Notes on an antibody Fv designed against a prevent-host-death antitoxin

The starting design is an antibody Fv modelled against a type II toxin-antitoxin system antitoxin of the prevent-host-death family, from Alphaproteobacteria. All structures and outcomes here are computed predictions, and none has been tested experimentally.

Target sequence: MASETVYILQTYVQGRGKGLKAEPQVGCKDAEEARRKAERLAPLRLGVVAFSVSADTEMGDYDEQPTIIFKSGRLPPPFSDED

Starting design: VH: QVQLVQSGAEVKKPGASVKVSCKAFGYPFEDYTTHWVRQAPGQGLEWVGWIDALLGNINYAQKFQGRVTMTRDTSISTAYMELSRLRSDDTAVYYCARSILNKENGGGFDYWGQGTMVTVSS VL: DIQMTQSPSSVSASVGDRVTIACRASQSISSKLNWYQQRPGKAPQLLIYAASSLQSGVPSRFSGSGSGTDFTLTINSLQPEDFATYYCQQDYDVEYTFGGGTKLEIK

Predicted structure:
């Protein structure tokens, strides 16, 4: 089994009331594409985040935590600054 | 200069469909959202929905859900609105307009097309 | 959805007058309120966004105020080109809505 990394762009627009609505996720070929699209969309959305998720099955361990590539604006957990 | 140019007037029978185009000039079309707004003769403005040019995401007013389809072709900077199963109360001028979806910095619909009259008559 | 109520539905005024048009939202929309002018036979044009921000190219005799549920468009010293229909519109919710319009007529 091979290591697998996916690169994801997630954006947020006005939800009901004061909430956020997640738009459909966009798969990207690499971190550069995800970052570039997120930066382009940052002034056009309430929130954007580009991140990656990797699985490394070589040791039987999984890295399910997203790695943030770029973030901006209003974001829900786990992407908010509320660590 | 920023301009949106719409297709010409349409006359349709009840039950038919209509597809209106909106071609953008003078701005990076992919960075904007295109809205559709209609106005029946002598009446006010009614929002139909939006399509995001870069991602192709859509949002329709509940009233039109199931009858409206919005698409775009970024290679020619053109947005489309198709309304199906037309009835006489769909008779209106249909406008396209642009905006940005960043609600903290909202800018409203700053540029509008000239409008497309759609007449539905039995 | 959020209903927007404009008043009055029409108003007669003379060149040089001050006119105030009200817009009330059925729930708080913060400052997510835009104003448009529509001259007969023409597409609407943006005047005010974010309740009080003047769109580029719009004369300073137009101003907007309010937040929450109650909003006002004021036109100082009316000019002949200001006789038109005015619409408010909220962009707070996922479904955008317009007020019913206020027709400003020459007295």
């Amino acid at each position: 089994m091979a290591s697998e990394t996916v690169y994801i762009l997630q954006t947020y627009v006005q939800g009901r009331g004061k909430g956020l609505k997640a738009e459909p996720q966009v798969g990207c070929k690499d971190a550069e594409e995800a970052r570039r699209k997120a930066e382009r969309l940052a002034p056009l959305r309430l929130g954007v985040v580009a991140f990656s998720v990797s699985a490394d099955t070589e040791m039987g361990d999984y890295d399910e935590q997203p790695t943030i590539i770029f973030k901006s604006g209003r974001l829900p957990p786990p992407f908010s600054d509320e660590d | 200069q920023v301009q949106l140019v719409q297709s010409g007037a349409e006359v349709k029978k009840p039950g038919a469909s209509v597809k209106v185009s909106c071609k953008a000039f003078g701005y990076p079309f992919e960075d904007y959202t295109t809205h559709w707004v209609r106005q029946a003769p002598g009446q006010g403005l009614e929002w139909v929905g939006w399509i995001d040019a870069l991602l192709g995401n859509i949002n329709y007013a509940q009233k039109f859900q199931g009858r409206v389809t919005m698409t775009r072709d970024t290679s020619i900077s053109t947005a489309y609105m198709e309304l199906s199963r037309l009835r006489s109360d769909d008779t209106a001028v249909y406008y396209c307009a642009r905006s940005i979806l960043n609600k903290e910095n909202g800018g409203g619909f700053d540029y509008w097309g000239q409008g497309t009259m759609v007449t539905v008559s039995s | 959805d959020i209903q927007m109520t404009q008043s009055p539905s029409s108003v007669s005024a003379s060149v040089g007058d001050r006119v105030t048009i009200a817009c009330r939202a059925s729930q708080s929309i913060s400052s997510k309120l835009n104003w448009y002018q529509q001259r007969p036979g023409k597409a609407p044009q943006l005047l005010i966004y974010a309740a009080s921000s003047l769109q580029s190219g719009v004369p300073s005799r137009f101003s907007g105020s309010g937040s929450g549920t109650d909003f006002t468009l004021t036109i100082n010293s009316l000019q002949p080109e200001d006789f038109a229909t005015y619409y408010c519109q909220q962009d707070y919710d996922v479904e955008y809505t317009f007020g019913g319009g206020t027709k400003l007529e020459i007295k």

Binder residues carry H: for the heavy chain or L: for the light chain, numbered sequentially rather than by an antibody scheme. Unprefixed residues belong to the target.

The heavy chain sits along a target helix and the residues just after it. H:Glu30 and H:Asp31 form salt bridges with Arg40, H:Asp52 pairs with Arg45, and H:Asn57 hydrogen-bonds to Glu23. H:Leu54 and H:Leu55 cover Leu41. In CDR-H3, H:Ile100 rests on Leu44, H:Asn102 bonds to the Pro43 backbone, and H:Lys103 lies against Leu46. The light chain meets the stretch from Gln14 to Lys18 through L:Tyr92 and L:Val94.

With H:leucine 101 to proline and H:lysine 103 to aspartate in place, the binder is predicted to bind worse. No reliable pose emerges. Proline may constrain CDR-H3, and aspartate lacks the long aliphatic stem that lysine can lay against Leu46, but the effects cannot be separated. The starting sequence remains the working design.

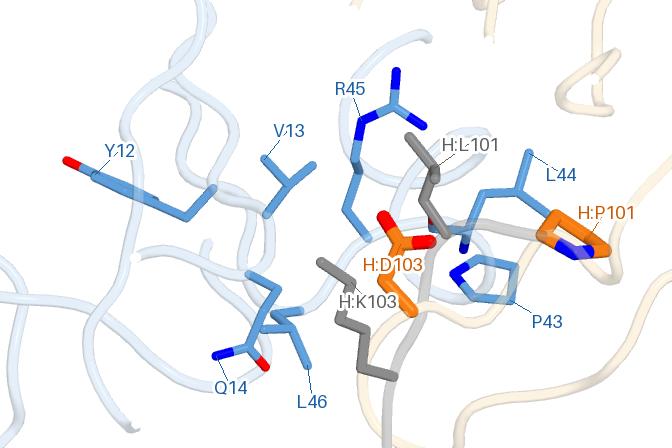
H:leucine 101 to proline and H:lysine 103 to aspartate, laid onto the earlier pose near Val13 and Leu46, with old side chains gray, new ones orange and target residues blue. In every panel, a dashed line is a polar contact in that particular model; a bond that most other predictions lack is treated as absent in the text.

H:asparagine 102 to threonine: predicted binding deteriorates, and the mutation is dropped. Asparagine bonds to the Pro43 backbone while nestling against Pro43, Leu44 and Arg45. The variant cannot be placed with confidence; the shorter, branched threonine may not reach that backbone.

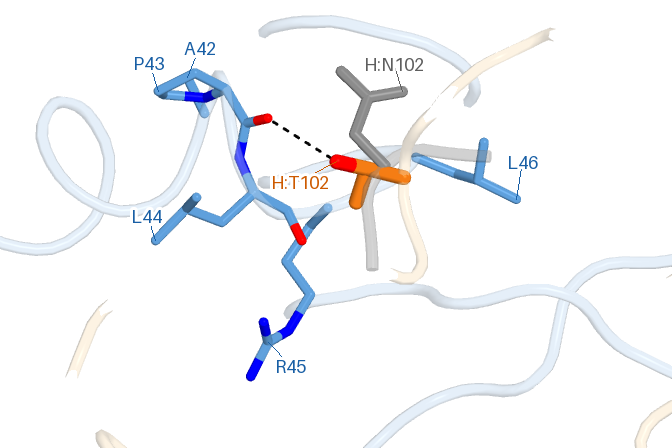
H:asparagine 102 to threonine beside Pro43, Leu44 and Arg45.

L:lysine 32 to phenylalanine pushes predicted binding sharply upward. The CDR-L1 lysine has no steady partner, whereas the ring lies against Gln14, Gly17 and Lys18. Nearby, the L:Asp91 backbone gains a hydrogen bond to Gln14, and L:Tyr92 picks up Arg16 and now bonds to Gly17 backbone to backbone. A flat ring probably suits the exposed backbone around glycine, and removing a positive charge near Lys18 may also help. This becomes the working design.

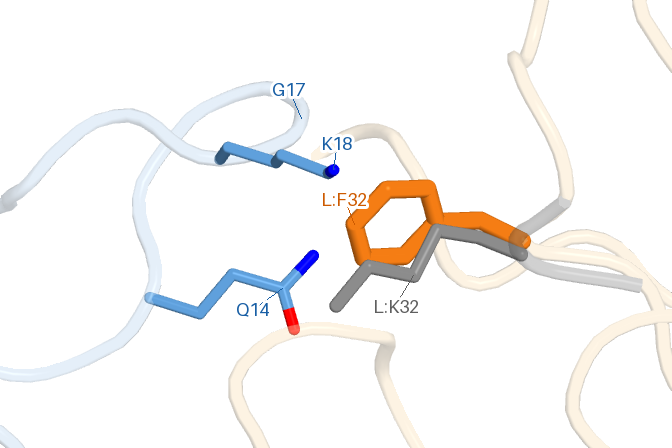
L:lysine 32 to phenylalanine near Gln14, Gly17 and Lys18, with the old binder laid onto the new pose.

With H:leucine 54 to tyrosine and L:valine 94 to threonine, modelled binding improves. The partners stay the same: Arg40 and Leu41 for H:Tyr54 in CDR-H2, and Gly15 for L:Thr94 in CDR-L3. Tyrosine offers arginine a broader face, and threonine adds polarity at similar size, but neither can be credited alone. Both are carried forward.

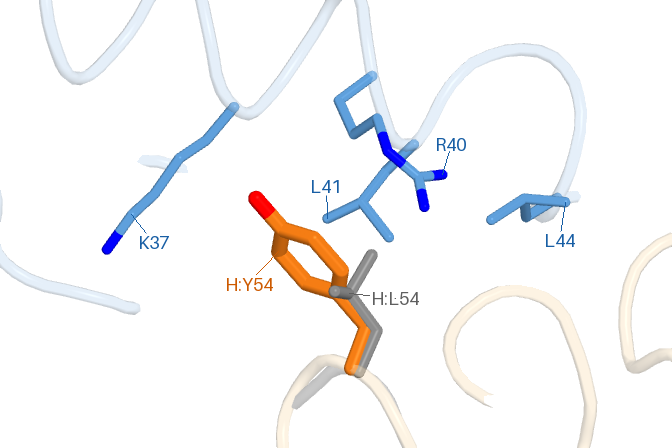
H:leucine 54 to tyrosine with Lys37, Arg40, Leu41 and Leu44.

The binder with H:leucine 55 to lysine and L:aspartate 91 to isoleucine is predicted to fall far short of the working design. Beforehand, H:Leu55 covers Leu41 and the L:Asp91 backbone bonds to Gln14; afterwards there is no dependable pose. Lysine may be a poor fit for a hydrophobic spot among arginines, though the isoleucine could equally disturb CDR-L3. Neither is kept.

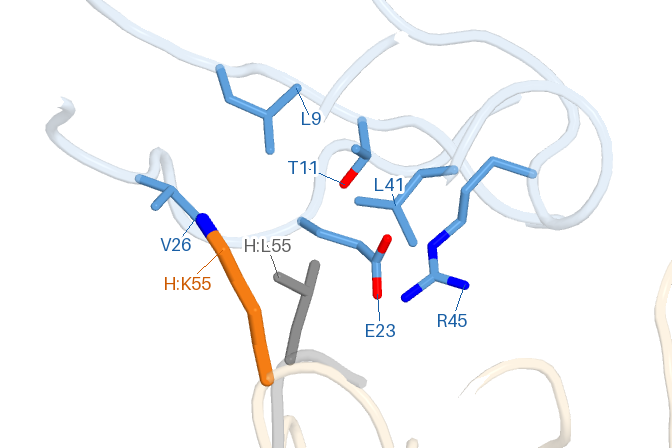
H:leucine 55 to lysine, laid onto the earlier pose near Glu23, Leu41 and Arg45.

Once H:leucine 101 to tryptophan is made, the binder is expected to grip far more loosely. Leucine contacts Val13 in the working design. Tryptophan keeps that contact and adds packing and a hydrogen bond with Gln14, so the contacts do not explain the loss. Its bulk may strain the loop. Leucine stays.

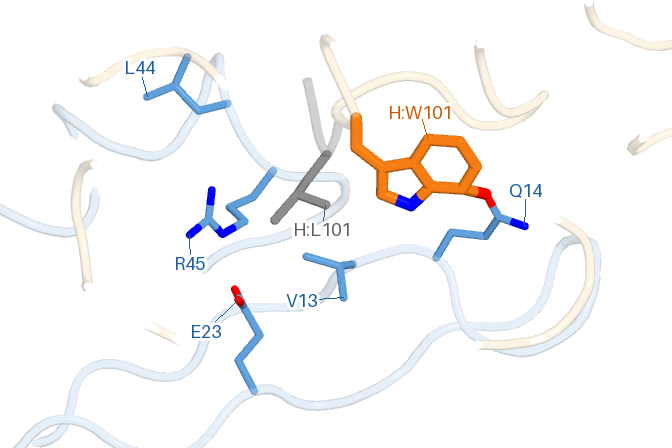
H:leucine 101 to tryptophan among Val13, Gln14, Leu44 and Arg45.

With H:glutamate 104 to aspartate and L:tyrosine 92 to glutamine in place, the modelled binder binds worse. H:Asp104 trades contact with Leu46 for a salt bridge to Arg74. L:Gln92 hydrogen-bonds to Gln14 and Gly17 but lacks the tyrosine's packing against Arg16 and Gly17. L:Phe32 also leaves Gln14 and Gly17, and L:Gln27 loses a bond to Arg16. These losses may outweigh new contacts along CDR-H3, and the pair is set aside.

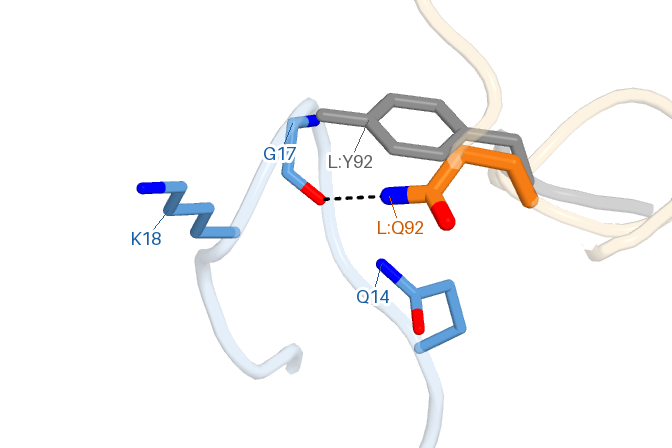
L:tyrosine 92 to glutamine near Gln14, Gly17 and Lys18, with the old binder laid onto the new pose.

H:tyrosine 54 to leucine with H:asparagine 102 to aspartate: computed binding deteriorates steeply, leaving no trustworthy pose. The first mutation takes the ring away from Arg40 and Leu41. The second removes an amide that can donate a hydrogen bond to the Pro43 carbonyl. Either could contribute, and both are discarded.

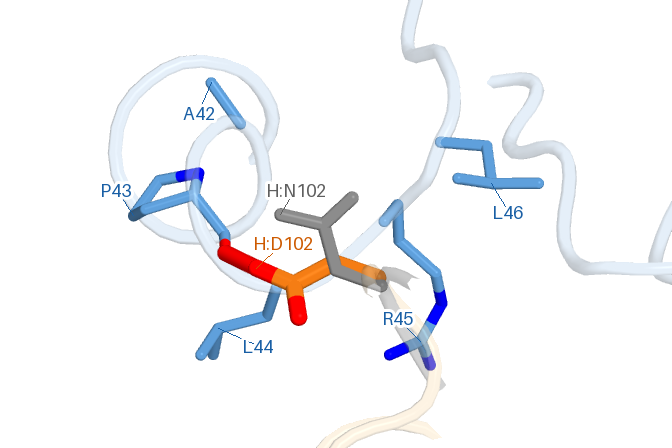
H:asparagine 102 to aspartate near Ala42, Pro43, Leu44 and Arg45.

H:glycine 106 to asparagine pushes predicted binding downward. Glycine only grazes Gln14, and asparagine finds no lasting contact, so the interface says little about why. CDR-H3 may need glycine's backbone freedom. The working design is unchanged.

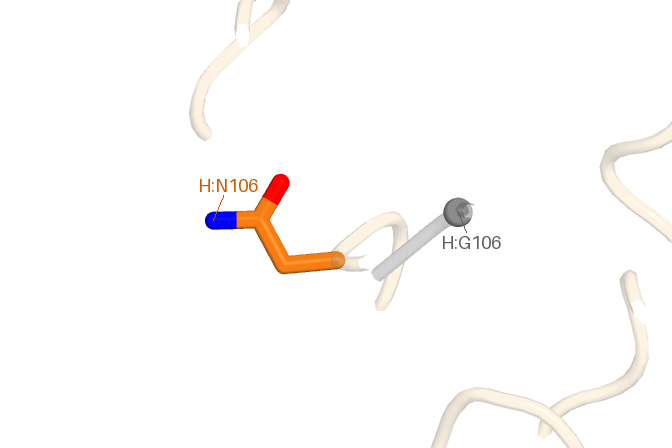
H:glycine 106 to asparagine, with the old binder laid onto the new pose and no target residue close enough to draw.

With L:serine 30 to glutamate, modelled binding improves. The CDR-L1 serine has no consistent partner, and glutamate only brushes Lys18, while H:Glu104 gains packing against Arg74. Attraction to this basic target loop is a plausible reason, although the new glutamate forms no salt bridge. The mutation joins the working design.

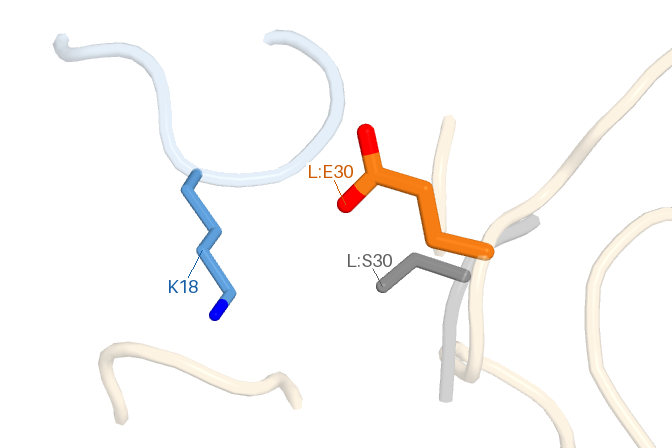
L:serine 30 to glutamate beside Lys18.

The binder with L:tyrosine 92 to leucine is predicted to underperform the working design by a wide margin. Leucine merely skims Gln14, Gly15 and Gly17, giving up the packing against Arg16 and Gly17 and the backbone bond to Gly17. L:Phe32 also slips off Lys18. H:Glu30 regains a salt bridge with Arg40, apparently too little compensation for the ring. Tyrosine stays.

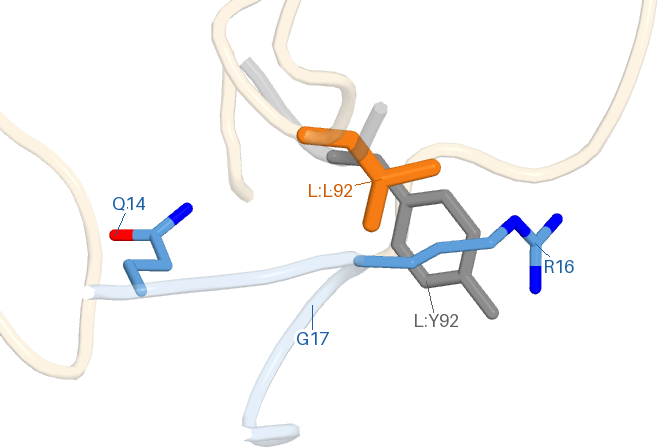
L:tyrosine 92 to leucine with Gln14, Arg16 and Gly17.

Once H:tyrosine 54 to leucine and L:aspartate 93 to lysine are made, the expected grip is much looser, and the pose becomes uncertain. L:Asp93 forms a salt bridge with Arg16, which lysine would probably repel. The loss of the H:Tyr54 ring prevents blaming the charge reversal alone. Neither mutation is retained.

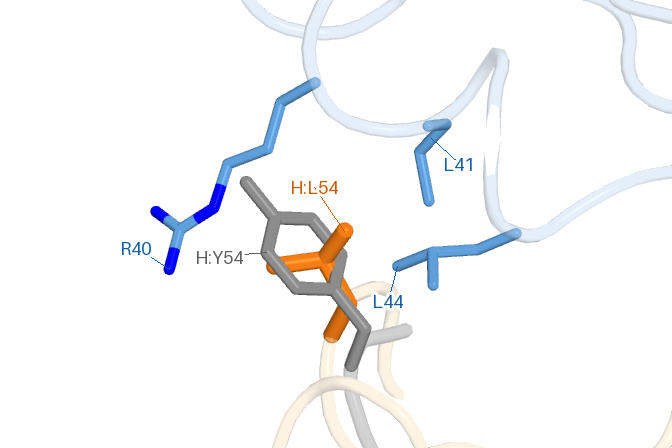
H:tyrosine 54 to leucine beside Arg40, Leu41 and Leu44.

With L:phenylalanine 32 to serine in place, the binder is predicted to bind worse. Serine keeps none of the ring's contacts with Gln14, Gly17 and Lys18. L:Glu30 now pairs with Lys18 and CDR-H3 adds bonds to the target backbone, but H:Glu104 lets go of Arg74 and L:Gln27 of Arg16. This suggests the ring itself matters, beyond the removal of the original lysine, and phenylalanine is kept.

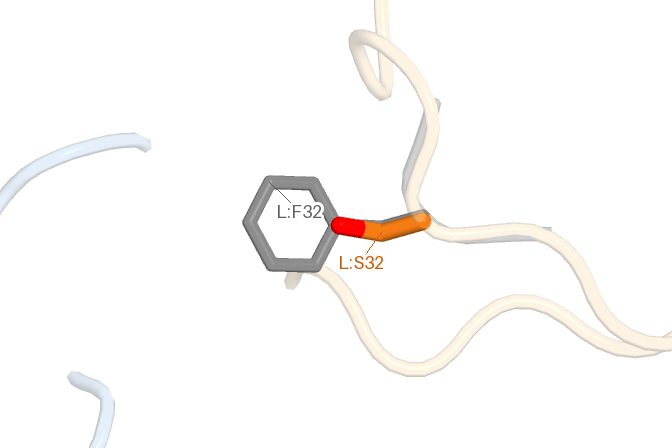
L:phenylalanine 32 to serine, with the old binder laid onto the new pose and no target residue near enough to show.

H:aspartate 31 to arginine: computed binding weakens. This CDR-H1 position still contacts Leu44 but loses its salt bridge with Arg40, and H:Tyr54 shifts from Arg40 to Leu44. Placing a positive charge beside Arg40 is the likely cost. Aspartate remains.

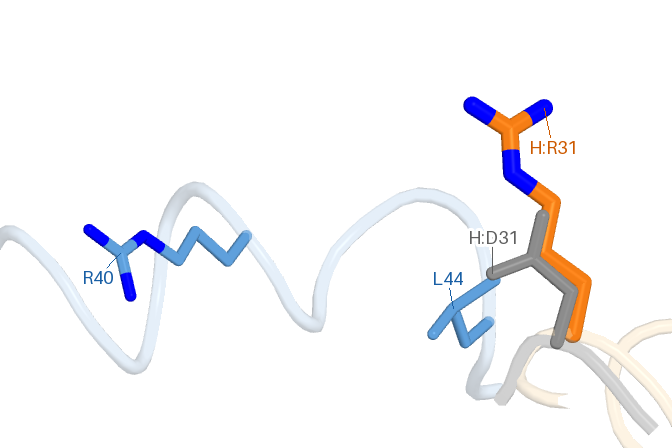
H:aspartate 31 to arginine with Arg40 and Leu44.

Combining H:aspartate 31 to tyrosine with H:asparagine 102 to aspartate pushes predicted binding sharply downward. H:Tyr31 retains Leu44 without the Arg40 salt bridge. H:Asp102 loses the Pro43 bond and rests against Leu46 instead of Leu44 and Arg45. At Gln14, H:Lys103 gains contacts while L:Asp91 loses its bond. Removing two polar anchors together may account for the drop, and the variant is set aside.

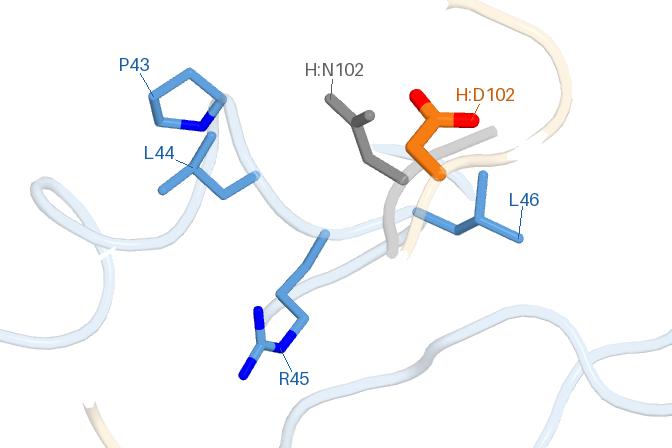
H:asparagine 102 to aspartate among Pro43, Leu44, Arg45 and Leu46.

With H:serine 99 to glycine and H:lysine 103 to serine, modelled binding improves. Their own contacts do not explain it: before and after, the first has no steady partner and the second only grazes Gln14 and Leu46. Elsewhere, H:Glu30 recovers its salt bridge with Arg40 and H:Leu101 reaches Arg45. A more flexible CDR-H3 or one less positive charge could be responsible. Both mutations are kept.

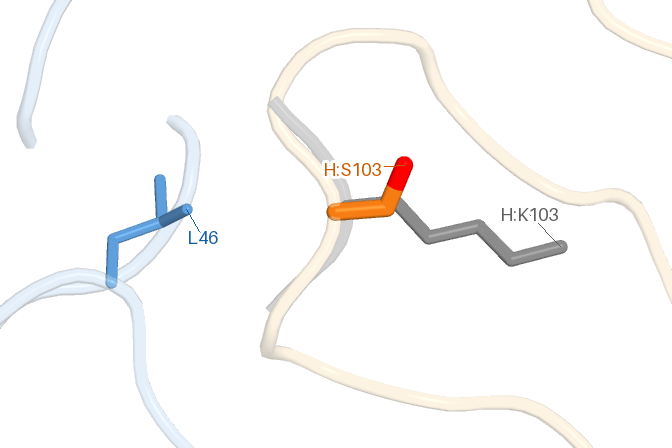
H:lysine 103 to serine near Leu46.

This last variant is the best overall, with a confidently modelled interface and far better predicted binding than the start. It carries H:Tyr54, H:Gly99, H:Ser103, L:Glu30, L:Phe32 and L:Thr94.

Final design: VH: QVQLVQSGAEVKKPGASVKVSCKAFGYPFEDYTTHWVRQAPGQGLEWVGWIDAYLGNINYAQKFQGRVTMTRDTSISTAYMELSRLRSDDTAVYYCARGILNSENGGGFDYWGQGTMVTVSS VL: DIQMTQSPSSVSASVGDRVTIACRASQSIESFLNWYQQRPGKAPQLLIYAASSLQSGVPSRFSGSGSGTDFTLTINSLQPEDFATYYCQQDYDTEYTFGGGTKLEIK

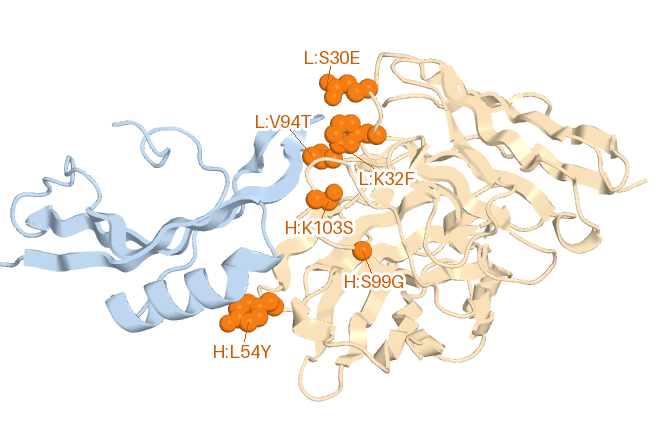
The whole final complex, with the target pale blue, the binder pale orange and side chains that differ from the start as orange spheres.

The predictions favor a binder that meets this target's arginines with acids: H:Glu30 and H:Asp31 at Arg40, H:Asp52 at Arg45, H:Glu104 at Arg74 and L:Asp93 at Arg16, with L:Glu30 near Lys18. They favor aromatic rings, L:Phe32 and L:Tyr92, against the stretch from Gln14 to Lys18, each supported by single mutations. Along the helix, the preferred design covers Leu41 with H:Tyr54 and H:Leu55 and offers the amide of H:Asn102 to the Pro43 backbone. CDR-H3 fares best with the moderate size of H:Leu101 and with H:Gly106 left alone.

The predictions argue against positive charges facing the arginines, non-aromatic replacements for the two light-chain rings, loss of the H:Asn102 amide, and a bulky replacement for H:Leu101, even one that adds contacts.